Engineer: The target is the RNA polymerase sigma 28 subunit (FliA/WhiG subfamily) from Thermovirga, possibly just one domain: MTSPGSKNKELTLSKEDIFFVKSIAKSLISPHSPDFDDLVQEGSIAFLRALATYDENKASFRTYASRCVKNAMLDYLRKKTRLNMRELAETWEYYPLKEPDDILDLKIELEALKEKLTDTERKALDAVLLCGSIKNASSHLNWHPKKLENAITRVKKKAQRA

The starting design is an 84-residue minibinder: MYREEIEELEEIIEKHGHDILFALTAEEFREIVRRFDRLIRELEASDEPDADELLIRAEYNYNEFLKDAIKGVARARKVLYGGR

Predicted structure:
Amino acid sequence: MTSPGSKNKELTLSKEDIFFVKSIAKSLISPHSPDFDDLVQEGSIAFLRALATYDENKASFRTYASRCVKNAMLDYLRKKTRLNMRELAETWEYYPLKEPDDILDLKIELEALKEKLTDTERKALDAVLLCGSIKNASSHLNWHPKKLENAITRVKKKAQRA
Amino acid sequence: MYREEIEELEEIIEKHGHDILFALTAEEFREIVRRFDRLIRELEASDEPDADELLIRAEYNYNEFLKDAIKGVARARKVLYGGR
């Protein structure tokens, strides 16, 4: 016995349905964003809800589903922005997201510091900041780790003289 | 207009990712902050039909920009001052 009154065939997404949801997600954020897959998941849930609630006597399904998916995705982005700010505020590495003056002060200090550095010291600092660790930075530069450690020690001493 | 500005800012953020603090000069960083602040203020005052959508996108991108820059601050402080 088929489900009476149901206009839904199957509550699973075809490849065409997933492609449709992804196209809407791409209109809102970059597909390279770390949130892209979660956004597609939220949109997929909304697509399934649209299948369950669609009224054929109104707008086309494509129009209805597009609105449902897009609205759900926008709600997700709004919530994600709020939650990200709260989570960053609670971590040990915390800085307020809406205080660009602190970030700019550091950039100005870094630019001033780099003017005091030798070319070797600049390369060392840039590599460690880019790679996140002395091990990764020495591999990136193809330097012996001790050379990099010594250069960073000199950078730190110059940074502290200000 | 607003949509084009959001897309340009998004491309800048995507290009640099978590390196954005170090990839930009201080003046470039300041200008991106000004562009976001102006964009958000104008969208908040706008009567255009898609202003709410564009505001959500702008705030999301600005948050991502600041978040990546703050992670860069944490990295720089760890390297230079031991995380203090």

Where do they meet?

Analyst: The binder's third helix runs along a largely helical, leucine-rich target surface, from L28 and L74 past Y95 to L129. Its first helix lies by the target loop around S30, and its second by target I103 and K107. All structures and outcomes here are computed, with no measured affinities behind them.

Engineer: In the binder's second helix, V33 rests on target P100. What does V33A do?

Analyst: Predicted affinity is essentially unchanged. Alanine still reaches P100, so valine's extra methyl groups seem dispensable.

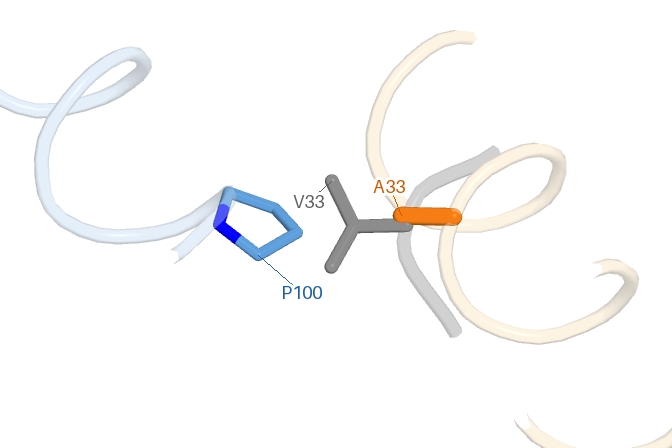
V33A beside target P100, with the old side chain in gray, the new one in orange and target residues in blue. Dashes in these pictures mark polar contacts in a single prediction; the text goes by what most predictions agree on, which may be fewer bonds.

Engineer: I56W/L66W changes the third helix. I56 sits against target L74 and R78, while L66 grazes target P100 and I103.

Analyst: The predicted effect is strongly negative. No reliable binding arrangement emerges, so there are no new contacts to read. Tryptophan may be too bulky at either position or both.

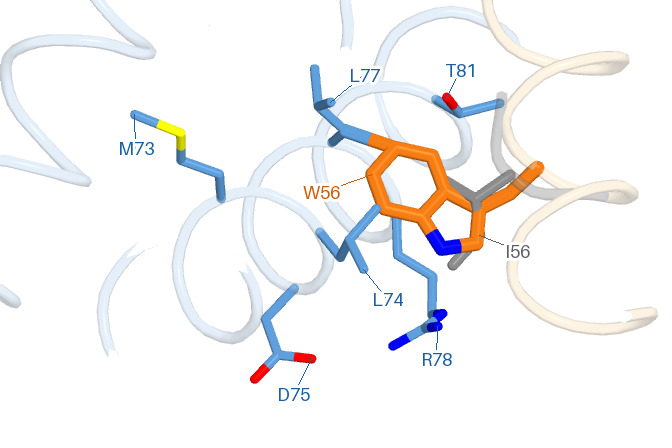
I56W among target residues including L74, L77 and R78.

Engineer: A76, also in the third helix, only brushes target L106, L110 and L129. What about A76L?

Analyst: The prediction hardly moves. Leucine settles against L110 and L129, so this greasy patch appears to accept a larger side chain without rewarding it.

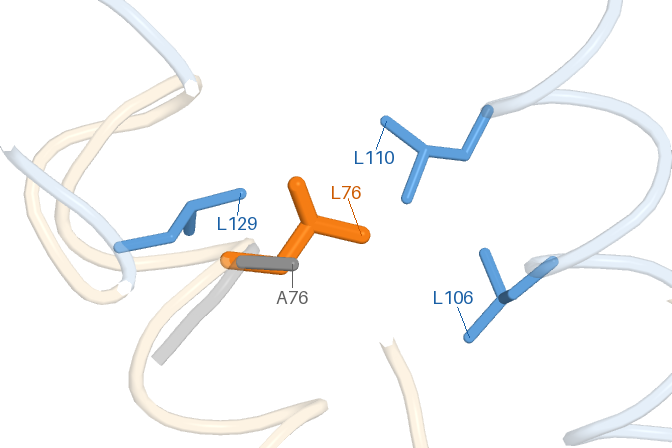
A76L with target L106, L110 and L129.

Engineer: Take R30M/R75I. R30, in the second helix, leans on target L104, and R75, in the third, hydrogen-bonds to the backbone of target L129.

Analyst: Predicted affinity stays level. Methionine keeps the L104 contact, and isoleucine trades the hydrogen bond for packing against target L129 and G132. The new nonpolar contact may offset the lost bond.

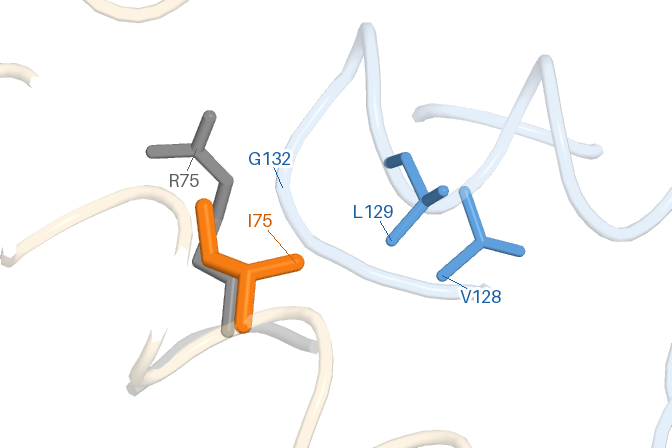
R75I near target V128, L129 and G132.

Engineer: In the third helix, E64 is near target D35, another negative charge. Does E64K matter?

Analyst: The predicted effect is neutral. Lysine lies against target P34, and binder K67 gains a salt bridge to target E87. Repulsion from D35 was apparently no major handicap.

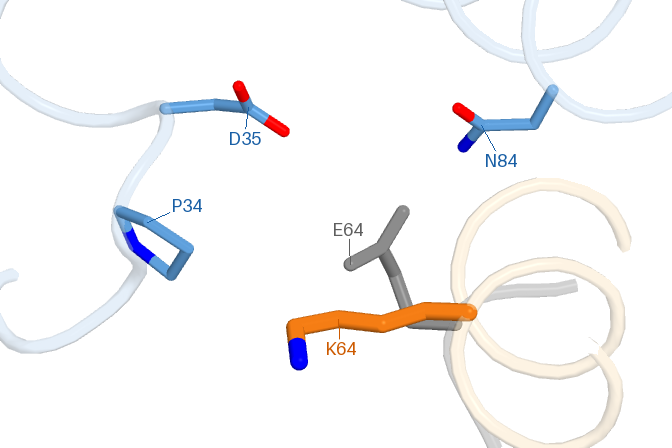
E64K with target P34, D35 and N84.

Engineer: What about R30Q alone, at that contact with target L104?

Analyst: There is no appreciable change in predicted affinity. Glutamine meets L104 just as arginine and methionine do, suggesting that the side chain's carbon stem suffices, whatever the charge.

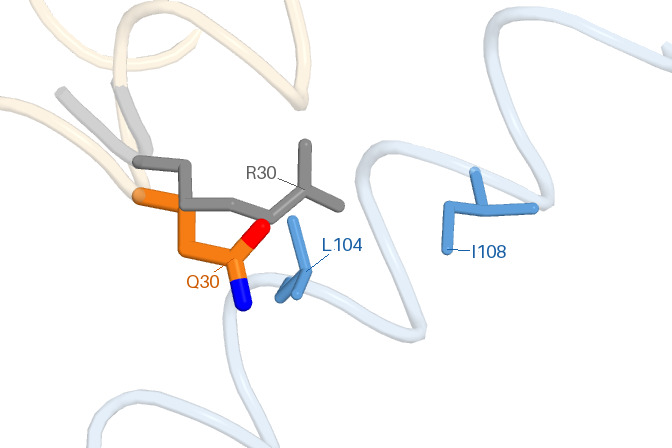
R30Q beside target L104 and I108.

Engineer: E10, in the first helix, touches target I29 and S30 and hydrogen-bonds to the S30 backbone. How does E10Y fare?

Analyst: It ties with the running best in the predictions. Tyrosine loses I29 but keeps both the S30 contact and the bond, so the acid seems unnecessary.

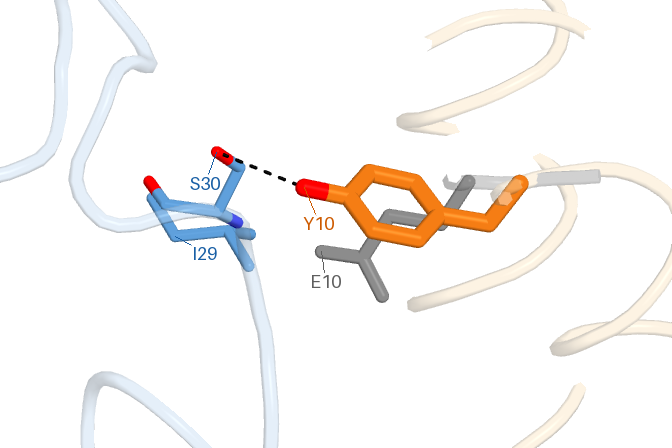
E10Y with target I29 and S30.

Engineer: Consider Y60T/L66E. In the third helix, Y60 contacts target I29, D35 and L77 and hydrogen-bonds to target S33 and D35. L66 skims target P100 and I103.

Analyst: Predicted affinity is far lower, and no trustworthy complex forms. Threonine probably cannot span what tyrosine does, and glutamate puts a charge beside nonpolar residues. Either could be responsible, and both severe losses so far involve L66.

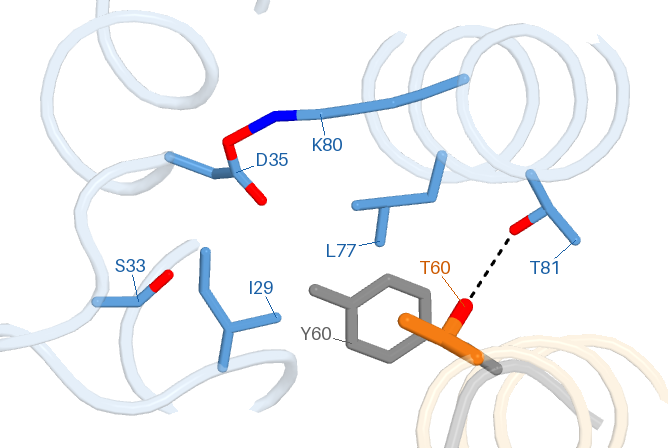
Y60T among target residues including I29, S33, D35 and L77.

Engineer: E10F/E59Y replaces the glutamate bonded to target S30 and a third-helix glutamate in faint contact with target T81.

Analyst: Here the predicted effect is negative. F10 touches target I29 and S30 without the hydrogen bond, and Y59 rests on T81. Binder R57 also loses its bond to the target L28 backbone. Since tyrosine at 10 is tolerated, the missing bond to S30 may matter, but E59Y could equally be the cause.

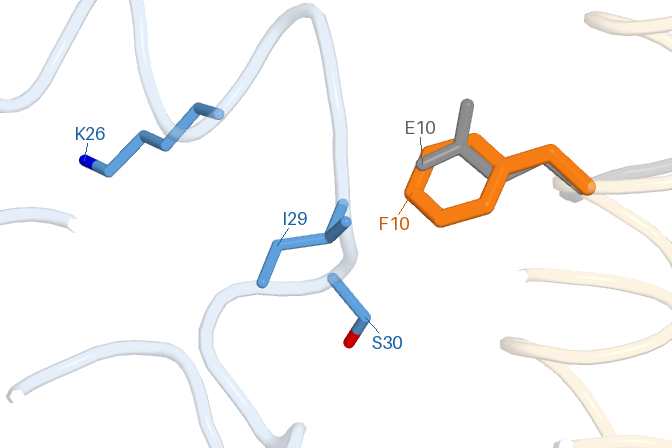
E10F near target K26, I29 and S30.

Engineer: And E53Y/E64H? E53, in the third helix, contacts target L28 and L74 and forms a salt bridge with target K70. E64 is the acid near target D35.

Analyst: Predicted affinity holds steady. Y53 keeps L28 and L74 but gives up K70, while H64 only grazes target P34 and D35. The salt bridge looks expendable, at least in this pairing.

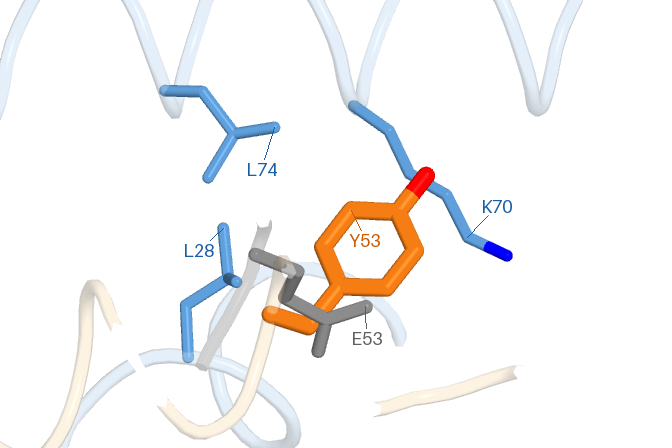
E53Y with target L28, K70 and L74.

Engineer: In E14R/I56Q, the first-helix E14 starts out hydrogen-bonded to target S30 and touching H32. I56 lies on target L74 and R78.

Analyst: This variant has lower predicted affinity. R14 keeps H32 but loses the S30 bond, Q56 meets target L74 and L77, and binder R57 again loses its backbone bond. The missing bonds or a polar amide among leucines could explain it.

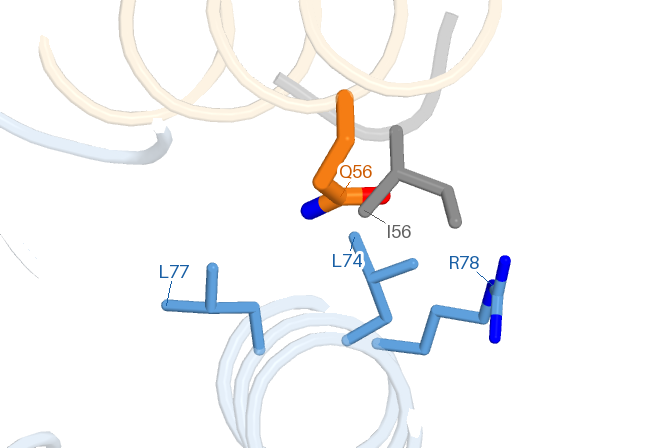
I56Q with target L74, L77 and R78.

Engineer: What happens with A26M/E59M? A26, in the second helix, sits on target K107 and has a backbone hydrogen bond with target E111. E59 just reaches target T81.

Analyst: The predicted effect is negative. M26 contacts target I108 instead of either partner, while M59 lies on T81 and binder N63 loses that contact. Position 26 may need to be small, although both variants replacing E59 also fall behind.

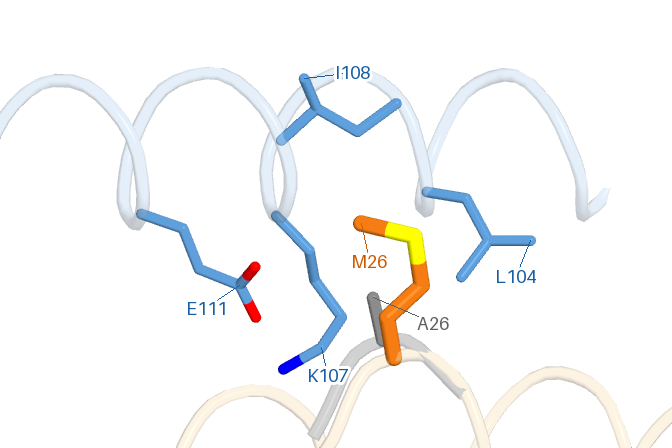
A26M near target K107, I108 and E111.

Engineer: Late in the third helix, R77 rests against target Y95. What does R77Y give?

Analyst: Predicted affinity is higher, and this becomes the running best. The tyrosine keeps Y95 and adds target L106. An aromatic ring probably suits this hydrophobic surface better than a charged group does.

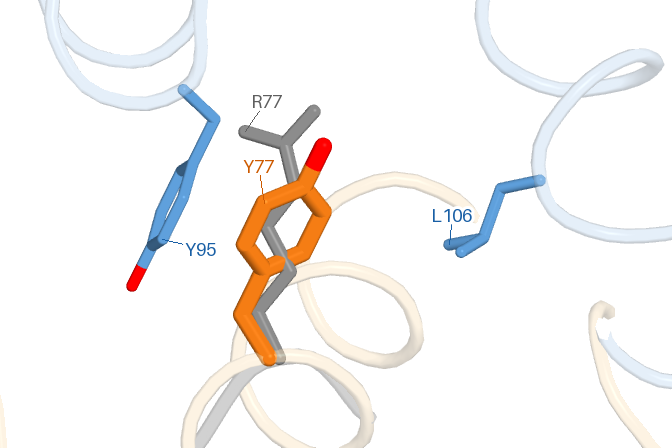
R77Y with target Y95 and L106.

Engineer: With R77Y carried forward, take F22Y. F22, in a binder loop, contacts target L110 and L129.

Analyst: The predicted effect is negligible. Y22 retains only L129, and binder Y77 loses target L106. The hydroxyl brings no evident benefit, and the tie cautions against crediting L106 alone for the previous gain.

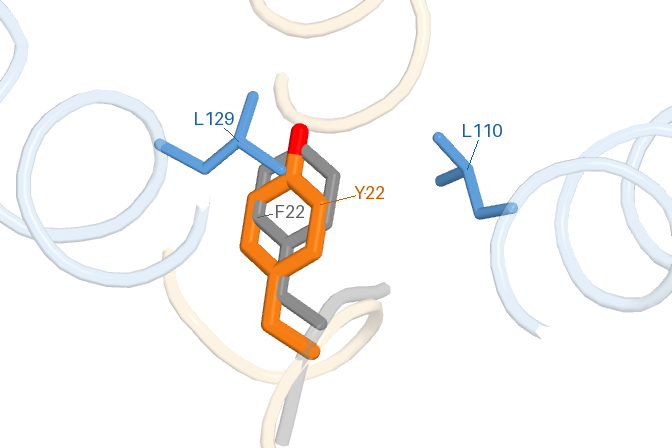
F22Y beside target L110 and L129.

Engineer: N63E/V79I alters the third helix. In the running best, N63 touches target T81 and hydrogen-bonds to N84, while V79 sits on target V128 and L129.

Analyst: Predicted affinity comes out lower. E63 contacts target T81, N84 and M85 without the hydrogen bond, and I79 keeps valine's partners. Swapping a neutral amide for a charge may be the cost, but neither mutation is isolated.

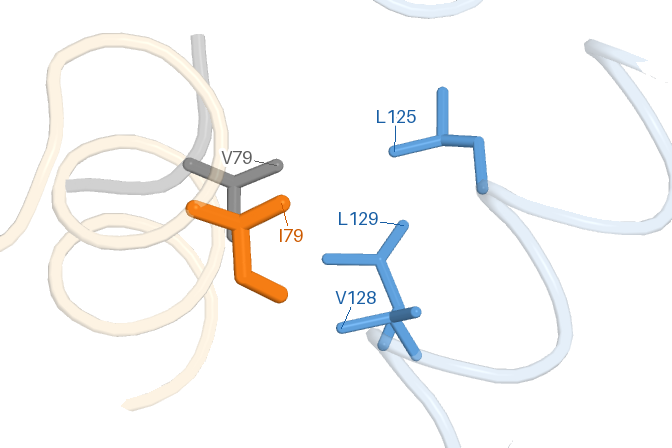
V79I with target L125, V128 and L129.

Engineer: How about D19L/E53W? D19, in a loop, touches target L130. E53 has target L28 and L74, plus the K70 salt bridge.

Analyst: The predicted effect is negative. L19 makes only glancing contact with target L129 and L130, and W53 keeps L28 and L74 but loses K70. Tyrosine lost that bridge without a net penalty, so tryptophan's bulk or the change at 19 seems the likelier cause.

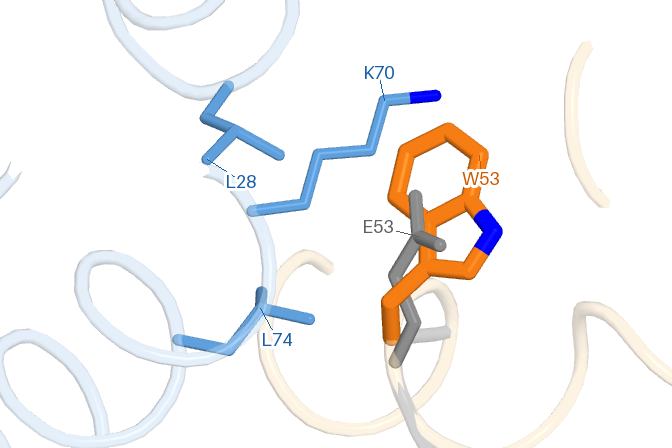
E53W with target L28, K70 and L74.

Engineer: Consider E64L/I70S. In the running best, E64 is near target D35 and hydrogen-bonds to N84. Binder I70, also in the third helix, lies against target L88 and W92.

Analyst: The predicted effect is positive, making this the running best. L64 rests on target P34, S70 hydrogen-bonds to W92, and binder D52 gains a salt bridge with target R78. Lysine at 64 also removed the repulsion and reached P34 without a gain, so those changes alone are an unlikely explanation. Leucine's nonpolar character, serine's bond or both may be responsible.

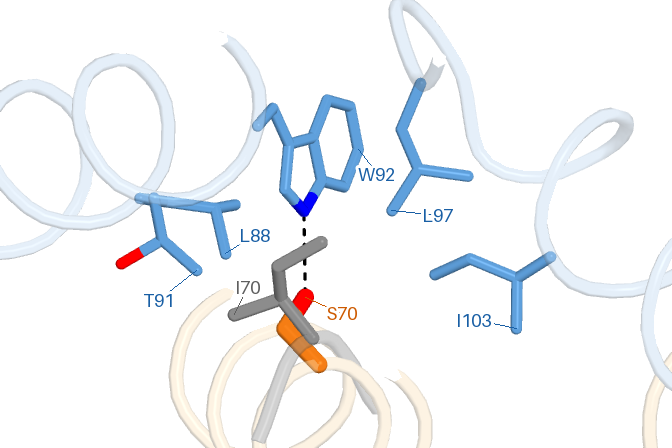
I70S among target residues including L88, T91 and W92.

Engineer: Which design is best overall?

Analyst: The one carrying E64L/I70S/R77Y. Its predicted affinity is far higher than the starting design's, and its interface is modelled with confidence: MYREEIEELEEIIEKHGHDILFALTAEEFREIVRRFDRLIRELEASDEPDADELLIRAEYNYNLFLKDASKGVARAYKVLYGGR

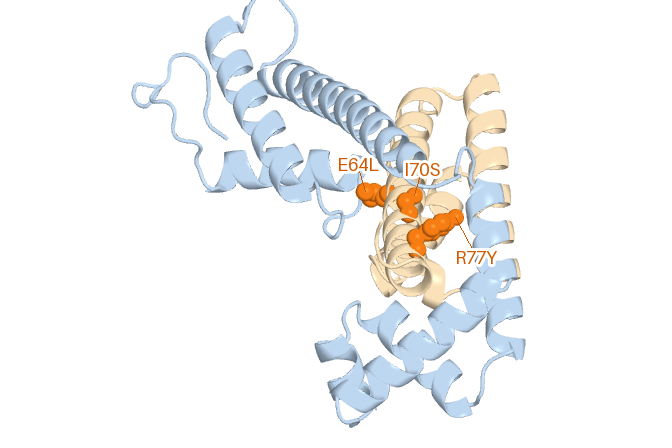
The final complex, with the target in pale blue, the binder in pale orange and side chains that differ from the start as orange spheres.

Engineer: What does this target want from a binder?

Analyst: The predictions favor a long helix with mostly hydrophobic contacts and some well-placed hydrogen bonds. The clearest preference is tyrosine at binder position 77, against target Y95 and L106. Leucine at 64 by target P34 and serine at 70 by target W92 are favored as a pair.

The modelled interface also rests on binder I56 against target L74 and L77, Y60 bonded to target D35, and L66 against target L88 and P100. Binder F29 and V73 cover target I103, and V79 meets target V128 and L129. At the edges, the predictions favor keeping binder E14 bonded to target S30 and a small A26 by target K107. Binder positions 30, 33 and 76 tolerate the substitutions tried.

The changes to avoid are tryptophan or glutamine at 56, tryptophan or glutamate at 66, and threonine at 60. Large hydrophobic residues at 59 and the pairs N63E/V79I and D19L/E53W also lower predicted affinity. All these warnings come from double mutations, so the blame on any single position remains uncertain.